Student: One tyrosine stands out among the many charged residues at this site on the target, an XRE family transcriptional regulator from Macrococcus. The binder is an antibody Fv, numbered sequentially along each chain.

Target: MTDKDIVQAIKWHRENKEIKSQDVAEMLGHIPSKYSKIERGEQVITGLELVKIAEYFGMTVEELVRVPSRKR

Starting design: VH: QVQLQESGPGLVKPSETLSLTCTVSGSSLSDLNIHWVRQPPGKGLEGLGVIFMSGRTKYNSALMSRVTISKDNSKSQVSLKMSSLTAADTAVYYCARSRFPRGLYVWGQGTTVTVSS VL: DIQMTQSPSSLSASLGDRVTISCSASQGVSKHLNWYQQKPDGTVKLLIYYRSKLASGVPSRFSGSGSGTDYTLTISSLQPEDIATYYCQQGNRRLFTFGGGTKLEIK

This is the structural model for those sequences.
Amino acid sequence: MTDKDIVQAIKWHRENKEIKSQDVAEMLGHIPSKYSKIERGEQVITGLELVKIAEYFGMTVEELVRVPSRKR
Amino acid sequence: QVQLQESGPGLVKPSETLSLTCTVSGSSLSDLNIHWVRQPPGKGLEGLGVIFMSGRTKYNSALMSRVTISKDNSKSQVSLKMSSLTAADTAVYYCARSRFPRGLYVWGQGTTVTVSS
Amino acid sequence: DIQMTQSPSSLSASLGDRVTISCSASQGVSKHLNWYQQKPDGTVKLLIYYRSKLASGVPSRFSGSGSGTDYTLTISSLQPEDIATYYCQQGNRRLFTFGGGTKLEIK
């Protein structure tokens, strides 16, 4: 599992929940461009950011870093 | 400032299809999640479904065979259709807006639908 | 769908009383628990979202608490305008579902 795999999974869950990237940026205390770079893998996501995003989405960290099967 | 207004027939017959419209002003539908919620007389609030800004929908599992929610972004309208009406479908019908993580923070006034012969 | 069980179904209290209303979810909702007030005229408004955040214009006498499956709405000092029916509602990753409601009357 790479950093890119993690942020791709976060993006998948965010879009599946219909959450705007700017809302996540606001929750983290980031300007929108900083969060956008994190999601594209252009800046490293911190452990604290990962935990905060998981809580915000109502998920565990383990759930957040995995993309569900298309079939379920 | 986003405002919601429900419209449609007040009286419909059993077995027919209910068709309601939620007209949205003050923002583009492409930026909004719109829910339908009903309340039968003397009873509680019951969520019917949601259409997300992406156009995806989710429905109440007890009603999903009879309920369809759609939208027309160019007309700023969200439609509710419910087939096979019975007297149990008599209720006030609301549309409401959400944005994660905020609940239903903008509501329409509601429209009363009576299902009667 | 997540089932929401709300108690009590009705409640009578005196002005100035502390009032609590309970809400239980069939599975954890991770603080995505909202509270609504419906006035006797049918008007519905959001009171609390994300367990404990007050919606705009809501008096500070309203508060929310809880975690996991169990949540509470508290009115610290009951006022005449608080005559209403109160609903909990889960707002997690599924269709929003409501509790059965609590009708609050002032005696």

Tutor: That is target Tyr56, at the end of a helix. Every structure and outcome here is computed, and none is measured.

Student: The first design combines heavy p.Ser54Leu, heavy p.Pro101Ala and light p.Arg93His. Ser54 hydrogen-bonds to target Glu18, Pro101 rests against target Tyr56, and Arg93 grazes target Gly58. Is predicted binding diminished?

Tutor: Yes, diminished. No reliable placement emerges, so the new contacts are unknown. Alanine offers less surface than proline, but any of the edits could be responsible.

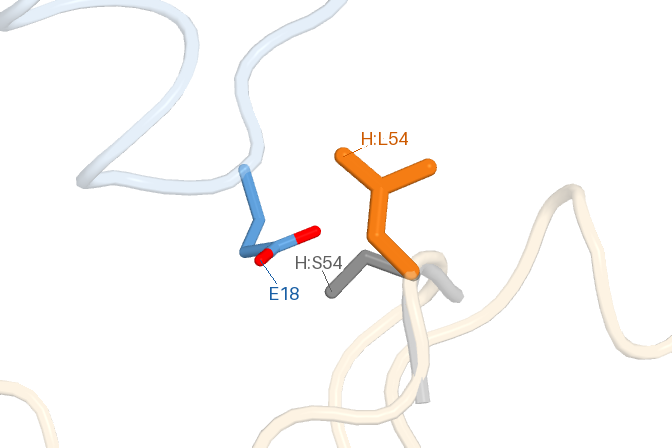
Heavy p.Ser54Leu near target Glu18, overlaid on the earlier pose, with the old side chain gray, the new one orange and target residues blue. In every panel, a dashed line is a polar contact in that particular model; only those that persist from model to model count as bonds in the text.

Student: Take heavy p.Ser54Asp, heavy p.Phe100Met and light p.Asn92Gln. Ser54 bonds to target Glu18, Phe100 lies against target Ile19 and Tyr56, and Asn92 brushes target Phe57 and Gly58. What happens to the modelled strength of the complex?

Tutor: It weakens greatly, and the docking is uncertain. Aspartate may repel Glu18, and methionine lacks a flat ring for the hydrophobic patch.

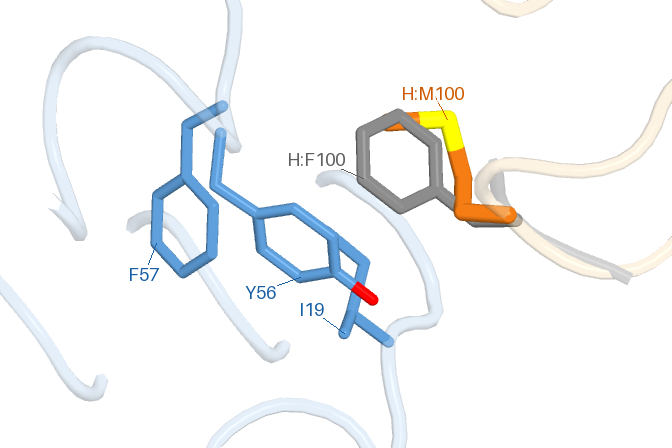
Heavy p.Phe100Met, overlaid on the earlier pose, with target Ile19, Tyr56 and Phe57.

Student: Heavy Arg99 forms a salt bridge with target Asp23 but sits near the like charge of target Lys20. How is predicted binding affected by heavy p.Arg99Gln?

Tutor: Negatively, with no trustworthy pose. Glutamine is neutral, so the attraction to Asp23 probably outweighs any repulsion from Lys20.

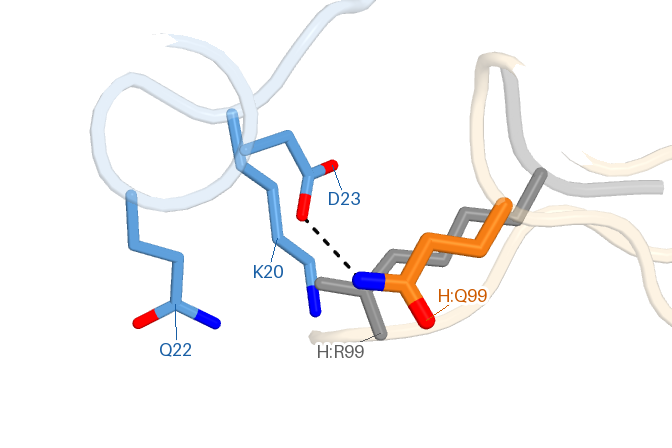
Heavy p.Arg99Gln with target Lys20, Gln22 and Asp23.

Student: Suppose we make heavy p.Pro101Val, light p.Tyr50Arg and light p.Arg93Gly. Pro101 meets target Tyr56, Tyr50 skims target Glu55 and Tyr56, and Arg93 grazes target Gly58. Would you expect a stronger or weaker binder?

Tutor: Much weaker, in the prediction. The geometry is too uncertain to explain it, though losing two rings near Tyr56 may contribute.

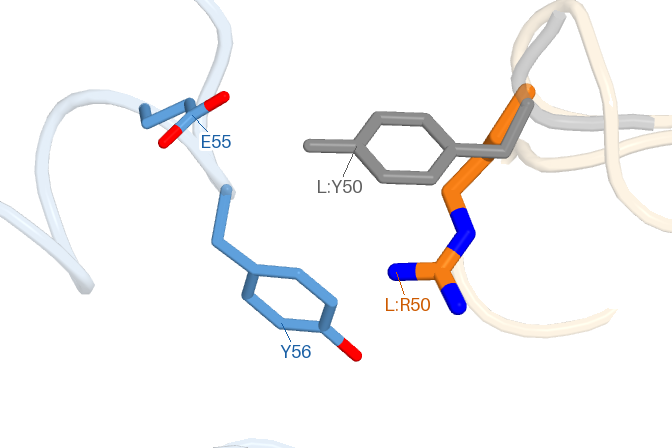
Light p.Tyr50Arg, overlaid on the earlier pose, with target Glu55 and Tyr56.

Student: Light Ser30 sits against target Gly58. With light p.Ser30Ile, would predicted binding get stronger?

Tutor: Yes, and this becomes the best design so far. Ile30 covers both Gly58 and target Met59. Light Lys31 now leans on target Glu55, and light Asn92 hydrogen-bonds to the Gly58 backbone. Glycine leaves room for a larger neighbour, and a branched hydrophobic side chain probably fills it while settling the nearby binder loops.

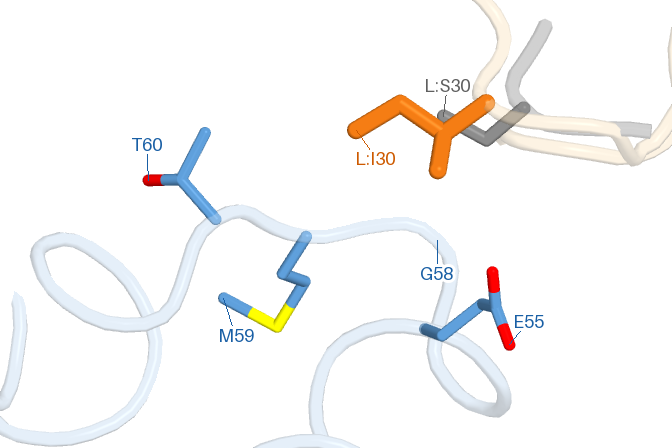
Light p.Ser30Ile with target Glu55, Gly58, Met59 and Thr60.

Student: Now add heavy p.Met53Lys and heavy p.Phe100Tyr. Met53 touches target Lys20, and Phe100 touches target Ile19, Tyr56 and Phe57. Is the prediction better, worse or the same as for the best design so far?

Tutor: Worse, despite added bonds. Lys53 forms a salt bridge and a backbone hydrogen bond with target Glu18. Tyr100 keeps the ring's contacts and bonds to the Tyr56 and Phe57 backbone. The contacts don't explain the loss, although Lys53 against Lys20 pairs like charges, and burying a hydroxyl costs it its water.

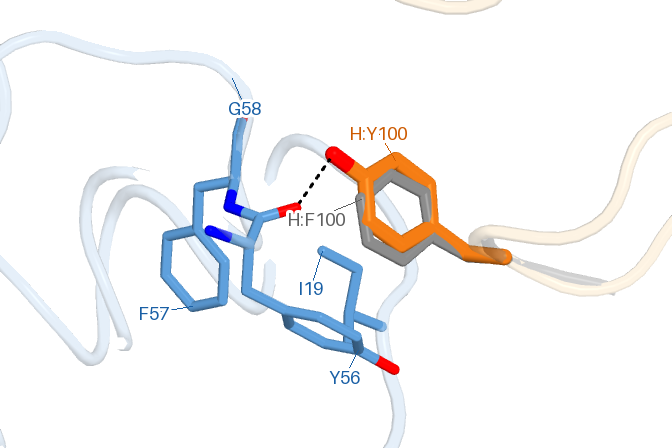
Heavy p.Phe100Tyr with target Ile19, Tyr56, Phe57 and Gly58.

Student: Heavy p.Arg99Glu reverses the charge of the residue that bridges to target Asp23 beside target Lys20. Is binding expected to diminish?

Tutor: Yes, it is predicted to drop. Glu99 faces the like charge of Asp23 and gains no bridge to Lys20, while heavy Phe100 loses target Phe57. As with glutamine, Asp23 seems to be the partner that counts.

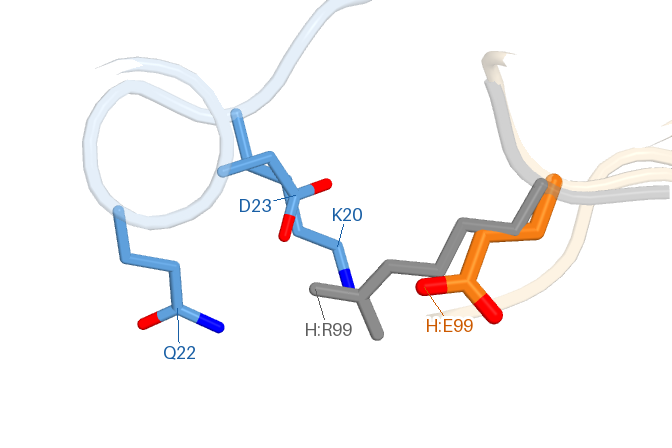
Heavy p.Arg99Glu with target Lys20, Gln22 and Asp23.

Student: Consider heavy p.Met53Glu, light p.Tyr50Phe and light p.Leu95Pro. Met53 touches target Lys20, Tyr50 now hydrogen-bonds to the target Glu55 backbone, and Leu95 has no steady contact. What do they do to the computed strength of the complex?

Tutor: They strengthen it, so all three carry forward. Glu53 forms a salt bridge with Lys20, Phe50 lies against Glu55 and target Tyr56, and Pro95 makes no lasting contact. Light His32 gains a hydrogen bond to the Glu55 backbone, and light Arg94 gains one to the target Asn16 backbone. Charge pairing at Lys20 would fit the earlier lysine result, but no edit is isolated.

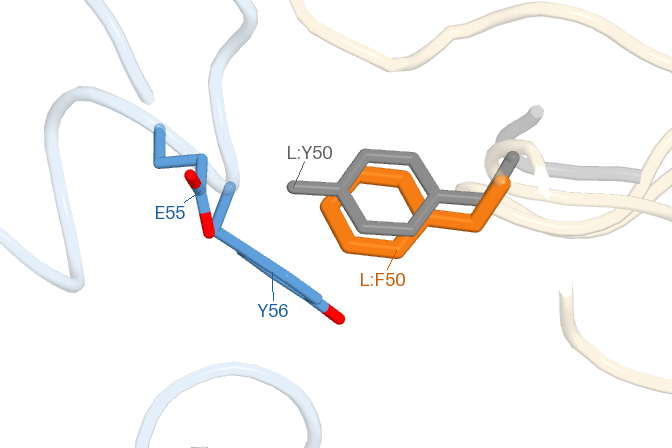
Light p.Tyr50Phe with target Glu55 and Tyr56.

Student: Heavy Ser54 hydrogen-bonds to target Glu18, while light Val29 has no regular target partner. How is modelled binding affected by heavy p.Ser54Lys with light p.Val29Ile?

Tutor: Positively, making this the best design so far. Neither new residue holds a steady contact, but heavy Arg56 gains a hydrogen bond to target Asn16, and heavy Arg99 settles against target Lys20. The benefit may be indirect, through loop shape or positive charge near Glu18. The serine's bond appears dispensable.

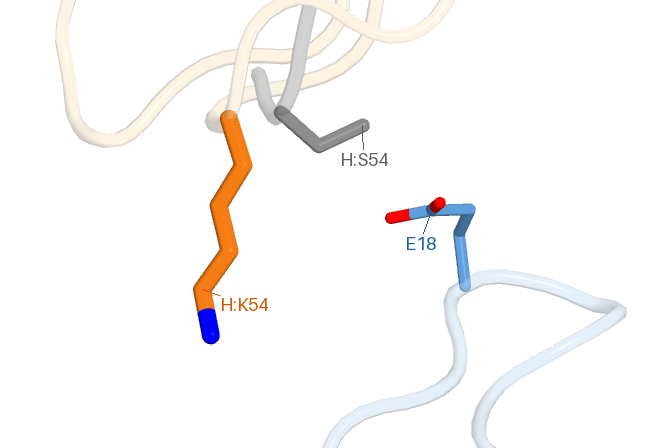
Heavy p.Ser54Lys with target Glu18.

Student: Next come heavy p.Arg56Phe, heavy p.Phe100Leu and light p.His32Phe. Arg56 bonds to target Asn16 and Glu18, and Phe100 covers target Ile19 and Tyr56. His32 hydrogen-bonds to the backbone of target Glu55, Tyr56 and Gly58. Would you predict a stronger or weaker binder?

Tutor: Far weaker, with no dependable pose in the model. Phenylalanine's side chain cannot make the hydrogen bonds of arginine or histidine, so two polar anchors probably go at once.

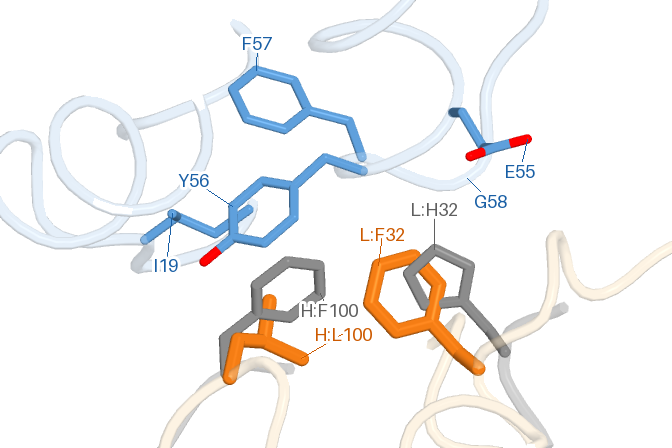
Light p.His32Phe and heavy p.Phe100Leu, overlaid on the earlier pose, with target Ile19, Glu55, Tyr56, Phe57 and Gly58.

Student: Heavy Phe52 rests on target Glu18, heavy Pro101 rests on target Tyr56, and light Arg94 bonds to the target Asn16 backbone. With heavy p.Phe52Leu, heavy p.Pro101Met and light p.Arg94Ile, would computed binding get stronger?

Tutor: No, it would weaken sharply, and the placement is unresolved. Every design replacing Pro101 has fared worse, perhaps because proline braces heavy CDR3, but other edits always accompany that change.

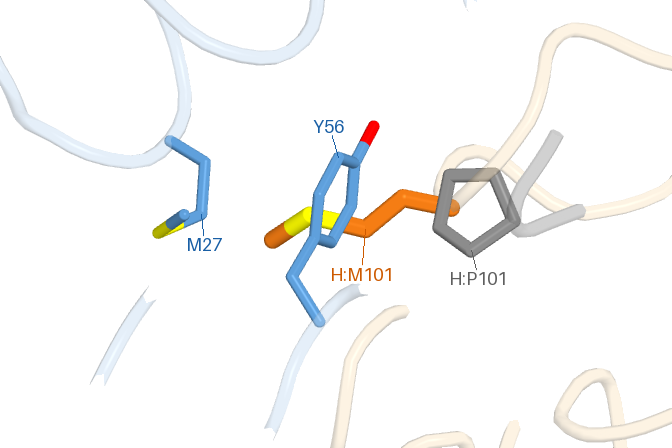
Heavy p.Pro101Met with target Met27 and Tyr56.

Student: Take heavy p.Arg99Ser, light p.Phe50Tyr and light p.Arg93Gln. Arg99 bridges to target Asp23, Phe50 touches target Glu55, and Arg93 now bridges to target Glu63. Is the prediction better, worse or the same as for the best design so far?

Tutor: Much worse. Tyr50 regains its hydrogen bond to the Glu55 backbone, but Ser99 and Gln93 hold no steady contacts. Losing two salt bridges to target acids is the likely cost.

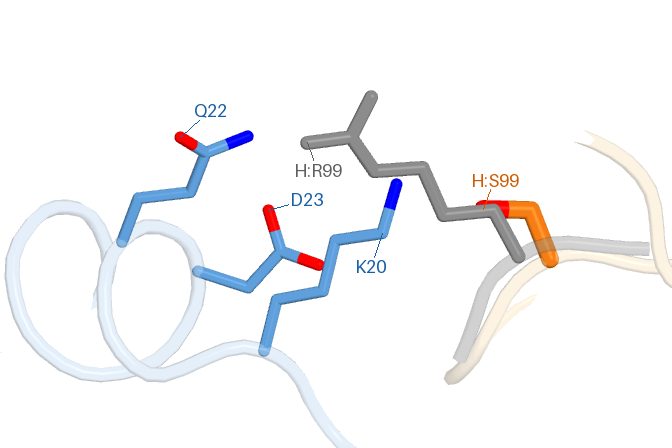
Heavy p.Arg99Ser with target Lys20, Gln22 and Asp23.

Student: What about light p.Ile30Phe, p.Lys31Arg and p.Arg93Ser? Ile30 touches target Glu55, Gly58 and Met59, Lys31 leans on and bridges to Glu55, and Arg93 pairs with target Glu63. Is predicted binding diminished?

Tutor: Yes, diminished. Phe30 trades Glu55 for target Thr60, Arg31 keeps only the salt bridge, and Ser93 loses Glu63. Light His32 also loses its backbone bonds to Glu55 and Gly58. The bulkier residues may displace it, though the missing Glu63 bridge could matter too.

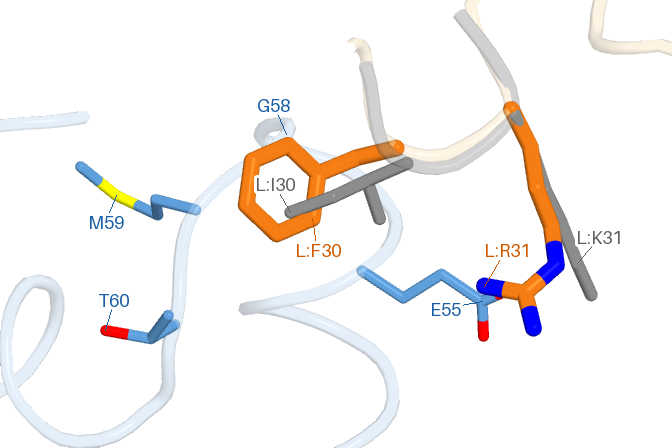
Light p.Ile30Phe and p.Lys31Arg with target Glu55, Gly58, Met59 and Thr60.

Student: Consider heavy p.Phe52Asn, light p.Ile30Val and light p.Asn92Asp. Phe52 lies on target Glu18, Ile30 spans target Glu55, Gly58 and Met59, and Asn92 bonds to the Gly58 backbone. What do they do to the modelled complex?

Tutor: They weaken it greatly, and the binder shifts. Asn52 hydrogen-bonds to Glu18, Val30 reaches only Met59, and Asp92 bridges to target Lys17. Heavy Glu53 loses its bridge to target Lys20, and heavy Arg56 its bonds to target Asn16. The new contacts apparently cannot repay the disrupted ones.

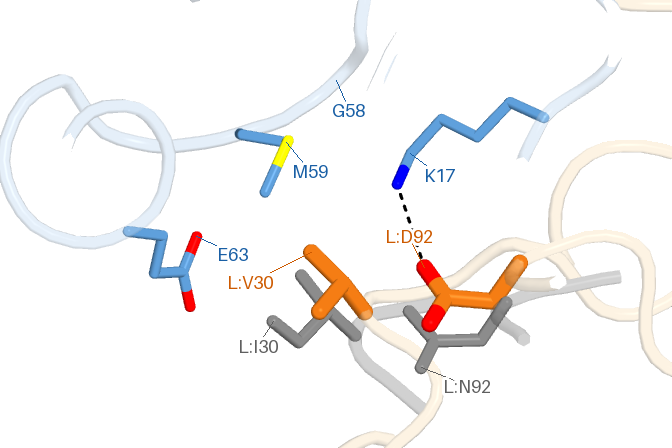
Light p.Ile30Val and p.Asn92Asp with target Lys17, Gly58, Met59 and Glu63, the old binder overlaid on the new pose.

Student: Heavy Phe100 lies against target Ile19 and Tyr56. How is predicted binding affected by heavy p.Phe100Leu alone?

Tutor: Negatively. Leu100 touches both residues and its backbone hydrogen-bonds to Tyr56. Elsewhere, heavy Arg56 loses a bond to target Asn16, heavy Arg99 leaves target Lys20, and light His32 no longer presses on target Gly58. The broad ring probably seats the whole interface in a way leucine cannot.

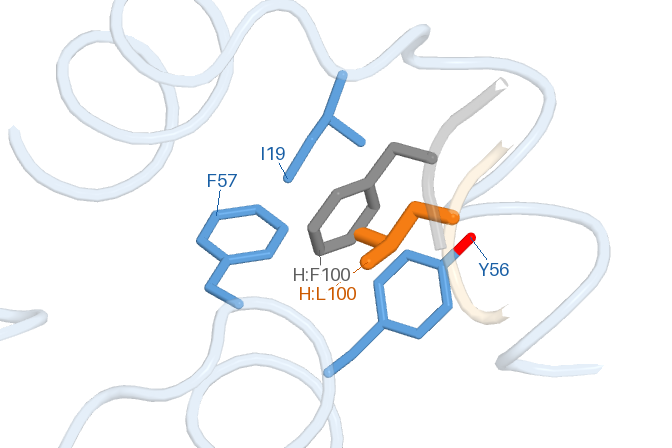
Heavy p.Phe100Leu with target Ile19, Tyr56 and Phe57.

Student: Heavy Arg56 bonds to target Asn16 and Glu18, and heavy Arg99 engages target Lys20 and Asp23. With heavy p.Arg56Asn and heavy p.Arg99Lys, would you expect a stronger or weaker binder?

Tutor: Much weaker, by prediction, and no credible pose emerges. Asparagine is short and neutral, while lysine keeps the charge but lacks arginine's flat, multiply bonding tip. Whether lysine alone would serve remains open.

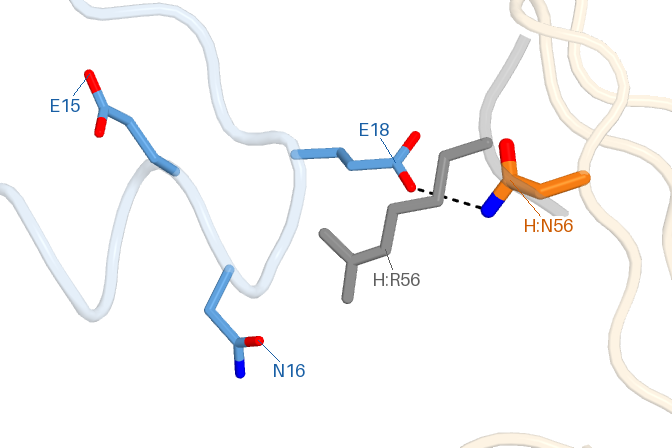
Heavy p.Arg56Asn with target Glu15, Asn16 and Glu18.

Student: Which design comes out best overall?

Tutor: The one carrying heavy p.Met53Glu and p.Ser54Lys with light p.Val29Ile, p.Ser30Ile, p.Tyr50Phe and p.Leu95Pro. It is predicted to bind far better than the start, with a confidently modelled interface.

Final design: VH: QVQLQESGPGLVKPSETLSLTCTVSGSSLSDLNIHWVRQPPGKGLEGLGVIFEKGRTKYNSALMSRVTISKDNSKSQVSLKMSSLTAADTAVYYCARSRFPRGLYVWGQGTTVTVSS VL: DIQMTQSPSSLSASLGDRVTISCSASQGIIKHLNWYQQKPDGTVKLLIYFRSKLASGVPSRFSGSGSGTDYTLTISSLQPEDIATYYCQQGNRRPFTFGGGTKLEIK

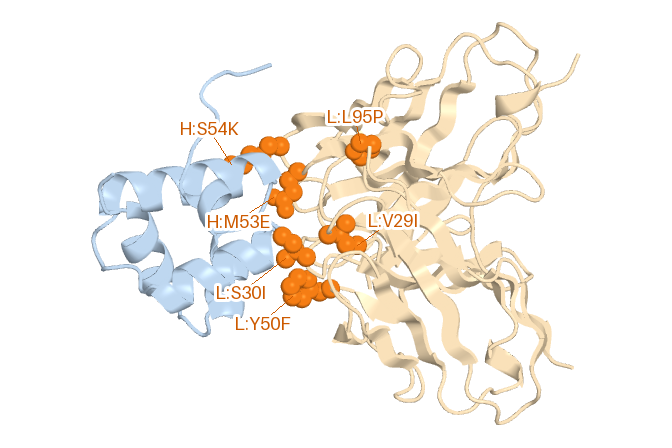
The final complex, with the target pale blue, the binder pale orange and side chains that differ from the start as orange spheres.

Student: So what does this target want from a binder?

Tutor: The predictions favor hydrophobic contacts surrounded by matched charges. Single edits give the clearest evidence: phenylalanine at heavy 100 against target Ile19 and Tyr56, isoleucine at light 30 over target Gly58 and Met59, and arginine at heavy 99 for target Asp23.

Combined edits suggest keeping heavy Arg56 for target Asn16 and Glu18, heavy Phe52 against Glu18, heavy Pro101 against Tyr56, and an acid at heavy 53 for target Lys20. On the light chain, they favor Lys31 and Phe50 at target Glu55, Arg93 for target Glu63, and His32, Asn92 and Arg94 as hydrogen-bond partners for the target's backbone.

The predictions argue against neutralizing or reversing the charge at heavy 99, replacing the heavy Phe100 ring, and trading established anchors for new polar bonds, since added bonds often accompany weaker predicted binding here.